# Shaping a minibinder for an archaeal transcription elongation factor

The target is a transcription elongation factor, or possibly one domain of it, from unclassified Candidatus Bathyarchaeota.

Target sequence: MGRRRKKEEKIIRKTLPELFLCPNCAKNSIKVTIDPKNNLAGIRCSACHLHGRITIEPNTAPVDAYSIFVDKYYEEEATHKVG

Starting binder: SNMSEEEGAAFIEEFKRGLRRGEAQEVVVAVMRVVREMPTPAMRALAEYIDRELERLERMEPDEDEREEVEMTYRLLRRIRDRLLEEIERAERQ

Modelled complex:
Amino acid sequence: MGRRRKKEEKIIRKTLPELFLCPNCAKNSIKVTIDPKNNLAGIRCSACHLHGRITIEPNTAPVDAYSIFVDKYYEEEATHKVG
Amino acid sequence: SNMSEEEGAAFIEEFKRGLRRGEAQEVVVAVMRVVREMPTPAMRALAEYIDRELERLERMEPDEDEREEVEMTYRLLRRIRDRLLEEIERAERQ
Repeated sequence: MGRRRKKEEKIIRKTLPELFLCPNCAKNSIKVTIDPKNNLAGIRCSACHLHGRITIEPNTAPVDAYSIFVDKYYEEEATHKVG
Repeated sequence: SNMSEEEGAAFIEEFKRGLRRGEAQEVVVAVMRVVREMPTPAMRALAEYIDRELERLERMEPDEDEREEVEMTYRLLRRIRDRLLEEIERAERQ
């Protein structure tokens, strides 16, 4: 199935959302890097440099890792407000 | 600190508007920011709305140009729903 049609649609398809909305600076500058060998996803904002790693299950899509990270970001923010 | 029932209903309407505008990432951020403060009835109402949206998305037959956005929206909504149900369960244990 390695048809040229997939390549023909490359421009439209920009296959993965390369960037996600950053919960800290509100820019579309979050990148997610999946490391399936180690069950890790790295999350990093190129604008405000927010970053983290999360443990993921096999076959976690980048968008799934992103949503887990955002949840943890606000959970940690609530915890650190006490300090 | 805790959201009132009236504020919860207003949040749900803002969520619906954001979703209709295609702002799936913005609504994820908004929910994750406030989920710990939402009243349980609002969490249930939002989860029920999301269930209906997930059914609609499952029935869609998106063009190749639309497939990535639909898949992203579907995954984000599933995550929000699961997070709401988890929070409801926590509240009921207390």

All structures and binding effects described here are computed predictions, not laboratory measurements.

## The contacts with target Tyr74 and Asp64

Round 1. What does tryptophan do in place of the binder's Arg33, which rests against target Tyr74 from helix 2?

Result: The design ranks far lower, and the model finds no reliable way to dock it. The rigid double ring may not fit where a flexible arginine does.

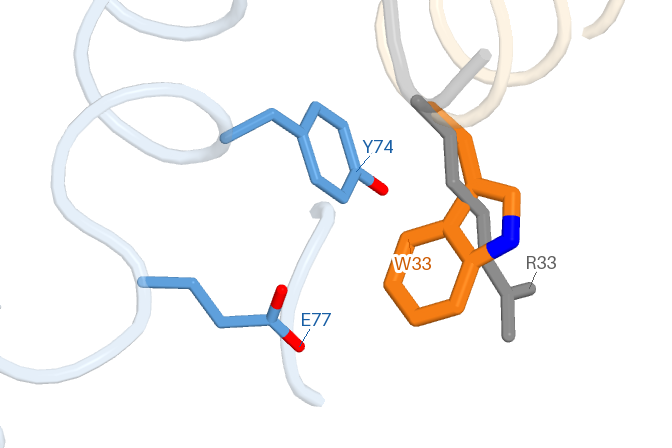
Tryptophan in place of Arg33 near target Tyr74 and Glu77, with the old side chain gray, the new one orange and target residues blue. The close-ups each come from a single predicted structure, whose polar contacts are dashed; some don't hold up in repeat predictions, and the text doesn't count them.

Round 2. On binder helix 4, Arg75 touches target Ala61, Val63 and Asp64, forming a salt bridge with the last. How does tyrosine fare in its place?

Result: It is predicted to diminish binding sharply. The binder shifts, and Tyr75 reaches only target Val63. Losing the charge pair is a likely cause.

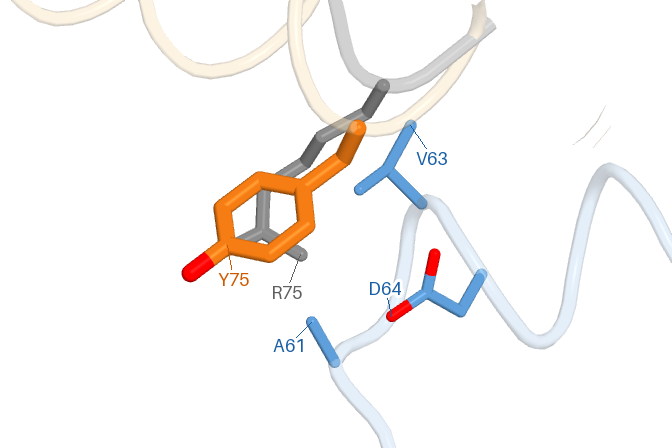
Tyrosine in place of Arg75, with target Ala61, Val63 and Asp64.

## The rim of the interface

Round 3. What about arginine in place of Gly18 and threonine in place of Glu68? Binder Gly18 has no lasting contact, while Glu68 grazes the target from Lys14 to Pro17.

Result: The pair comes out ahead in the prediction and becomes the current lead. Neither new residue holds onto the target, and binder Arg36 leaves target Tyr74. The contacts do not explain the gain, and neither replacement can be credited alone.

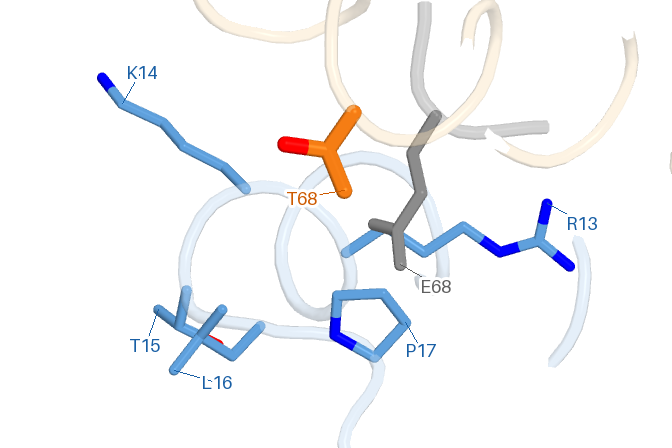
Threonine in place of Glu68, with target Arg13 through Pro17.

Round 4. Binder Glu37 brushes target Lys81. Does lysine in its place matter?

Result: The design ranks about level, so the current lead stays. Lys37 makes no stable contact, and binder Arg36 returns to target Tyr74. The glutamate's charge apparently contributes little.

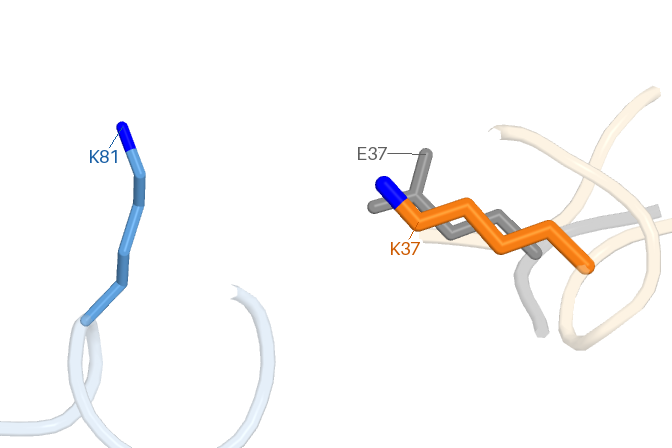
Lysine in place of Glu37, with target Lys81.

Round 5. What follows from arginine in place of Glu69, a binder residue with no regular target partner?

Result: Predicted binding hardly moves, and the replacement is dropped. Arginine finds no partner either, which probably explains the indifference.

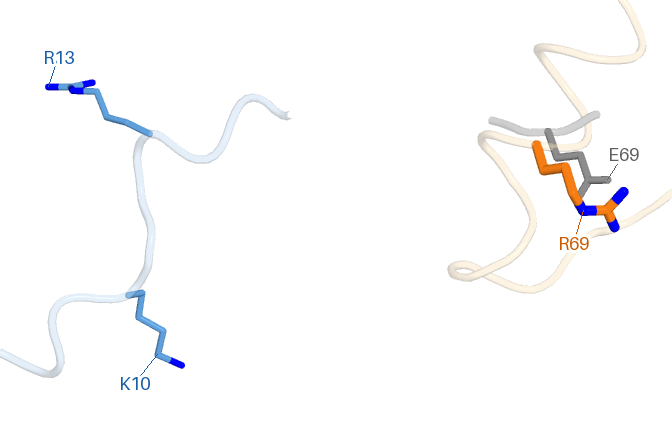
Arginine in place of Glu69, with target Lys10 and Arg13.

## Along the target helix and the Leu21 loop

Round 6. Binder Glu26 lies against target Leu21, and binder Arg79 against target Ser67 and Ile68. What happens with lysine in place of Glu26 and tyrosine in place of Arg79?

Result: The variant is far less likely to bind, by the model, and has no convincing placement. The charge reversal, the ring or both could be responsible.

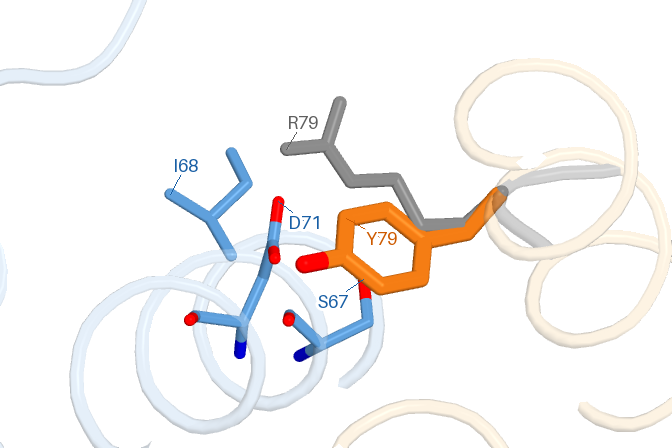
Tyrosine in place of Arg79, overlaid on the earlier design's pose, with target Ser67, Ile68 and Asp71.

Round 7. How does isoleucine do in place of the binder's Leu76, which touches target Val63?

Result: It roughly ties with the current lead and is not kept. Ile76 still meets target Val63, and binder Arg36 regains target Tyr74. Either similarly sized hydrophobic side chain seems to serve.

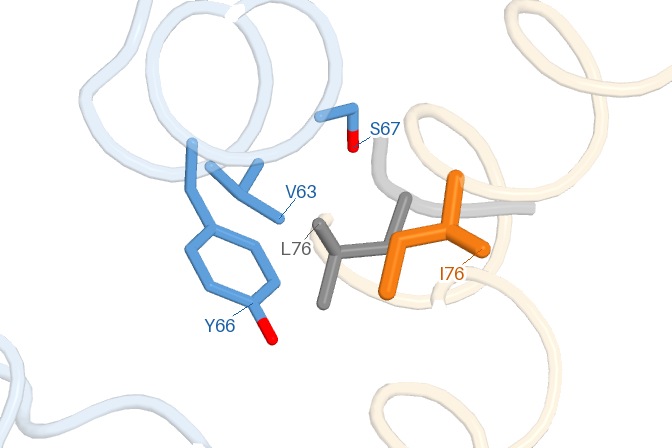
Isoleucine in place of Leu76, with target Val63, Tyr66 and Ser67.

Round 8. Binder Arg83 forms a salt bridge with target Asp71. What if tyrosine takes its place?

Result: The design falls far behind in the prediction, with no dependable docking. A neutral ring cannot form that bridge, which suggests the positive charge matters.

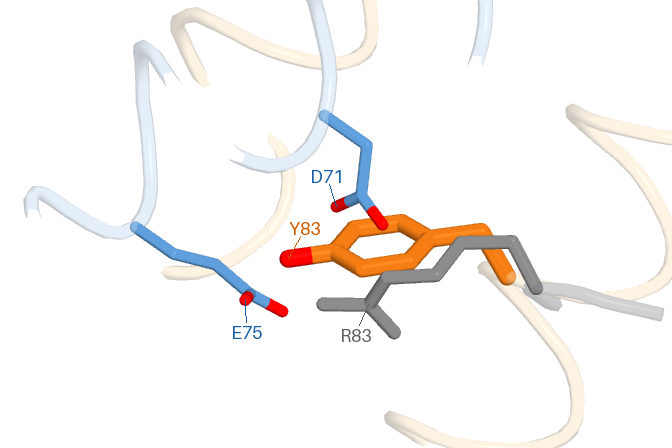
Tyrosine in place of Arg83, with target Asp71 and Glu75.

Round 9. What comes of alanine in place of Gln25 and aspartate in place of Arg36? Binder Gln25 touches target Phe20 and Leu21 and hydrogen-bonds to the latter's backbone. Binder Arg36 touches target Glu75 and holds target Asp71 by a salt bridge and a backbone hydrogen bond.

Result: The pair ranks far lower. In a shifted pose, Ala25 meets target Tyr66 and Asp36 only skims target Ala78. Binder Val28 settles on target Val70, while binder Arg83 stops packing against target Asp71. Lost hydrogen bonds and repulsion between acids may both contribute.

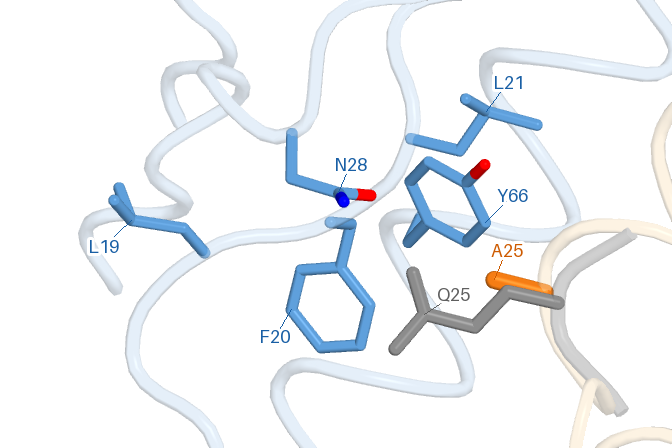
Alanine in place of Gln25, with target Phe20, Leu21 and Tyr66.

Round 10. Binder Glu26 and Leu76 contact target Leu21 and Val63, respectively. How about histidine in place of Glu26 and phenylalanine in place of Leu76?

Result: Together they are predicted to diminish binding greatly, leaving the complex uncertain. Phenylalanine may crowd a site that accepts leucine or isoleucine, though histidine could also be the cause.

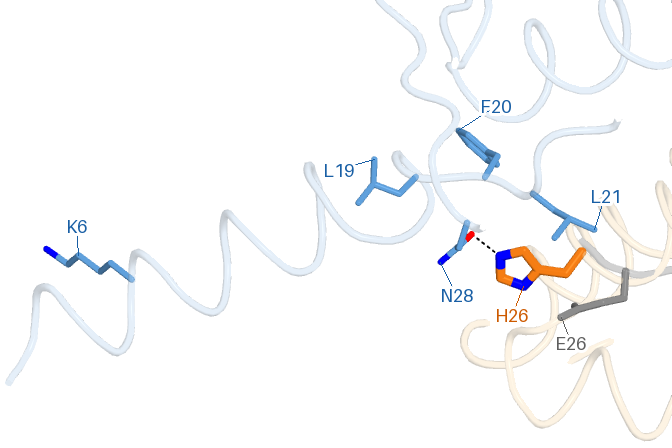
Histidine in place of Glu26, with target Leu19, Phe20 and Leu21.

Round 11. What do methionine in place of Arg33 and proline in place of Glu37 bring? Binder Arg33 leans on target Tyr74, and Glu37 just reaches target Lys81.

Result: This design ranks far below the current lead. Met33 keeps the tyrosine contact and Pro37 has no steady partner, but the binder moves and its Arg36 loses the hydrogen bond to target Asp71's backbone. Proline may distort helix 2, although its effect is not isolated.

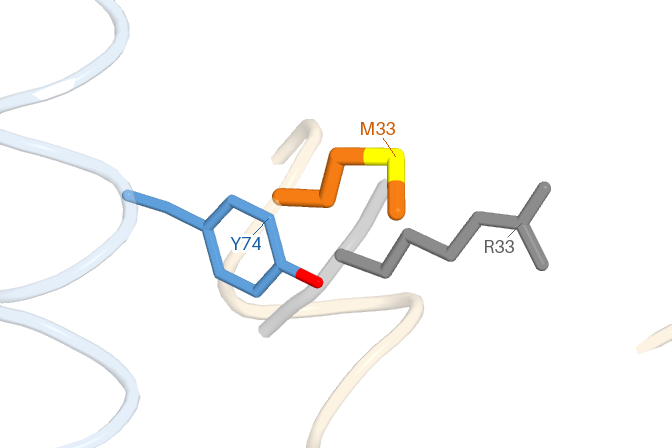
Methionine in place of Arg33, with target Tyr74.

Round 12. Binder Val28 makes only glancing contact with target Ser67 and Val70. What does phenylalanine do in its place?

Result: It is predicted to boost binding and joins the current lead. The ring sits against target Tyr66, Ser67 and Val70, probably filling space that valine leaves open.

Nearby, binder Leu76 gains target Tyr66, and binder Arg79 trades target Ile68 for contact with Asp71 and a hydrogen bond to Ser67. Binder Arg36 gives up its salt bridge and hydrogen bond with target Asp71.

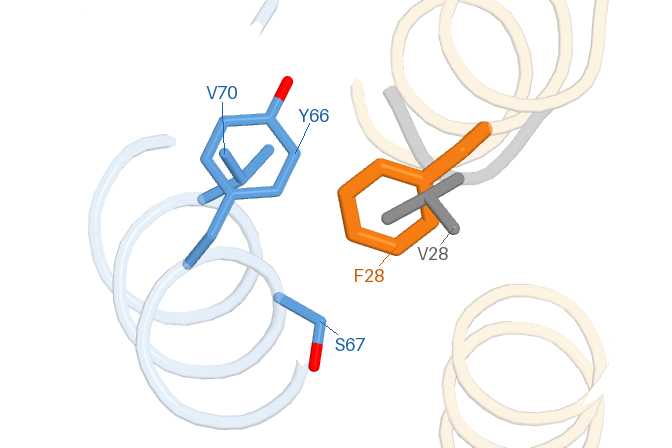
Phenylalanine in place of Val28, with target Tyr66, Ser67 and Val70.

## Binder helix 1 and the start of helix 4

Round 13. Neither Phe11 nor Asp65 of the binder steadily touches the target. What happens with alanine in place of Phe11 and glutamate in place of Asp65?

Result: The ranking is essentially unchanged, and neither is kept. Binder Arg33 adds a hydrogen bond to target Tyr74, but both new residues remain unengaged.

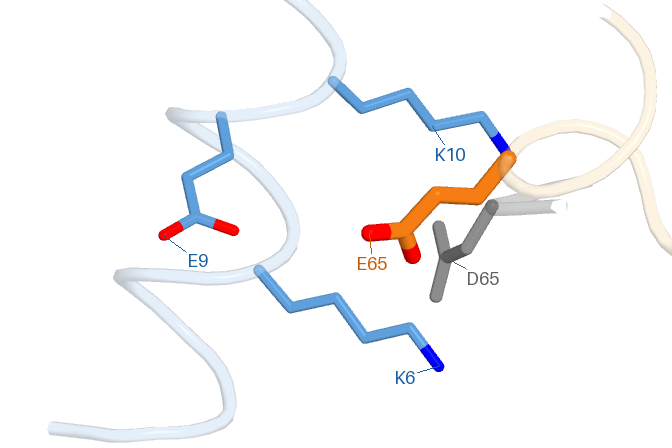
Glutamate in place of Asp65, with the old binder overlaid on the new pose, near target Lys6, Glu9 and Lys10.

Round 14. And glutamate in place of Asp65 with asparagine in place of Glu69, another binder position without a partner?

Result: The prediction is again about even, so the current lead stands. Neither residue engages the target, and the same hydrogen bond from binder Arg33 appears without evident benefit.

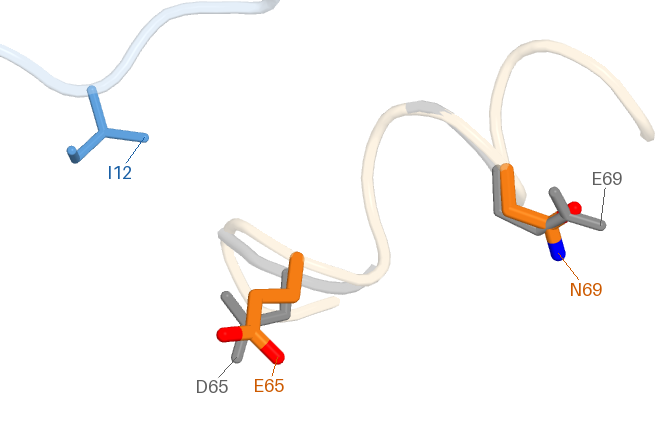
Glutamate in place of Asp65 and asparagine in place of Glu69, with target Ile12.

Round 15. What does glutamate alone do in place of the binder's unengaged Asp65?

Result: The design is about as likely to bind, by the model, and is set aside. Glu65 merely grazes target Ile12, so this position appears peripheral.

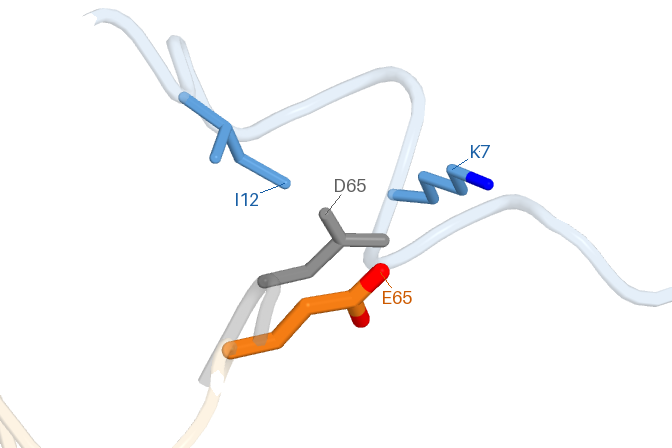
Glutamate in place of Asp65, with target Lys7 and Ile12.

## Around target Leu21, Ser67 and Tyr74

Round 16. Binder Glu26 touches target Leu21, while binder Arg79 lies against target Ser67 and Asp71 and hydrogen-bonds to the serine. How do valine in place of Glu26 and lysine in place of Arg79 compare?

Result: They rank alongside the current lead, which is retained. Val26 scarcely reaches target Leu21, and Lys79 keeps both neighbors, exchanging the hydrogen bond for a salt bridge with target Asp71. This hints that positive charge at 79 matters more than glutamate at 26.

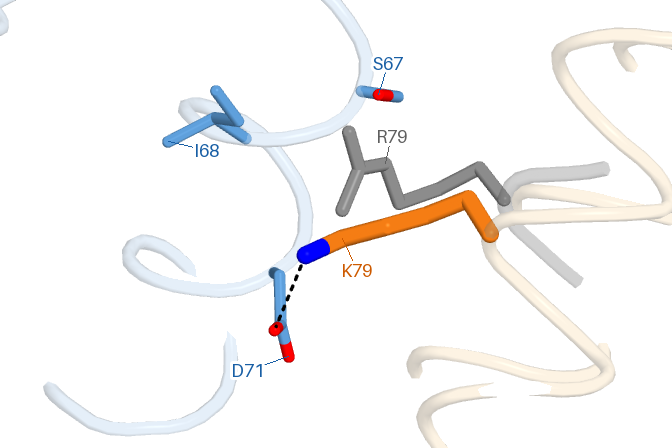
Lysine in place of Arg79, with target Ser67, Ile68 and Asp71.

Round 17. Binder Val29 sits among target Leu21, Pro23 and Tyr74. What is the effect of tyrosine in its place?

Result: It comes out far behind in the prediction, with no trustworthy binding arrangement. Unlike Val28, this valine is already well surrounded, so a ring probably has no room.

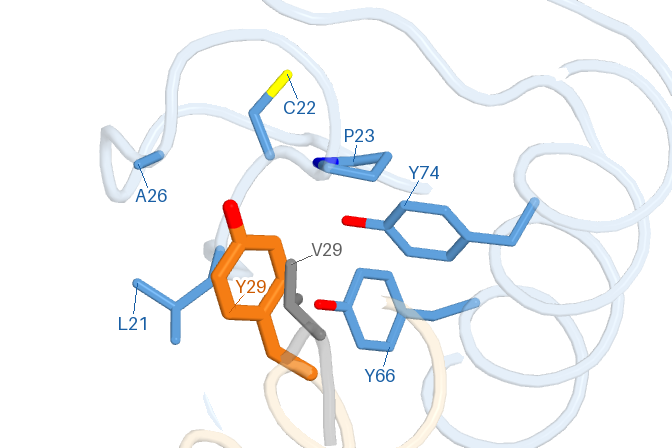
Tyrosine in place of Val29, with target Leu21, Pro23 and Tyr74.

## The whole interface

The best design comes from round 12 and carries arginine in place of Gly18, phenylalanine in place of Val28 and threonine in place of Glu68. It ranks far higher than the start, with a confidently predicted interface.

Final binder: SNMSEEEGAAFIEEFKRRLRRGEAQEVFVAVMRVVREMPTPAMRALAEYIDRELERLERMEPDEDERTEVEMTYRLLRRIRDRLLEEIERAERQ

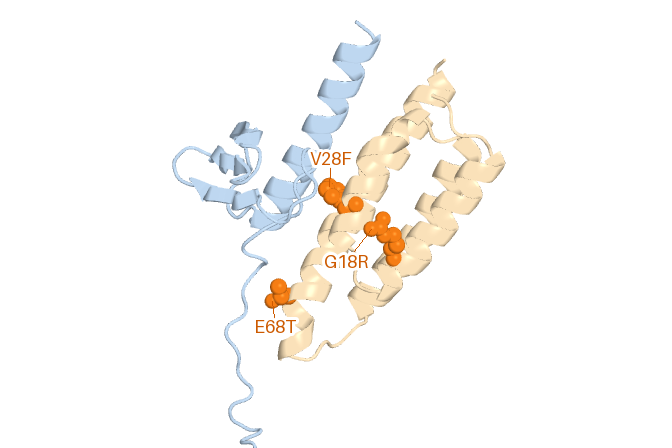
The final complex, with the target pale blue, the binder pale orange and side chains that differ from the start as orange spheres.

The predictions favor a hydrophobic center on binder helices 2 and 4. Phe28 covers target Tyr66, Ser67 and Val70, compact Val29 fits beside target Leu21 and Pro23, and Met32 spans target Val70 and Tyr74. Binder Met72 and Leu76 meet target Val63, with isoleucine also acceptable at 76. At the edge, binder Gln25 hydrogen-bonds to the backbone of target Leu21.

Around that center, the model prefers long, positive side chains facing the target's acidic helix: Arg75 for target Asp64, arginine or lysine at 79 for target Ser67 and Asp71, Arg83 for target Asp71 and Glu75, and Arg36 for target Glu75. Binder positions 65 and 69 appear forgiving.

The predictions disfavor tyrosine at binder positions 29, 75 and 83 and tryptophan at 33. Paired replacements also warn, less firmly, against alanine at 25, an acid at 36, proline at 37 and rings at 76 or 79. Added bulk is favored where a small side chain falls just short of the target, and is best avoided where it would crowd a snug contact or replace a salt bridge.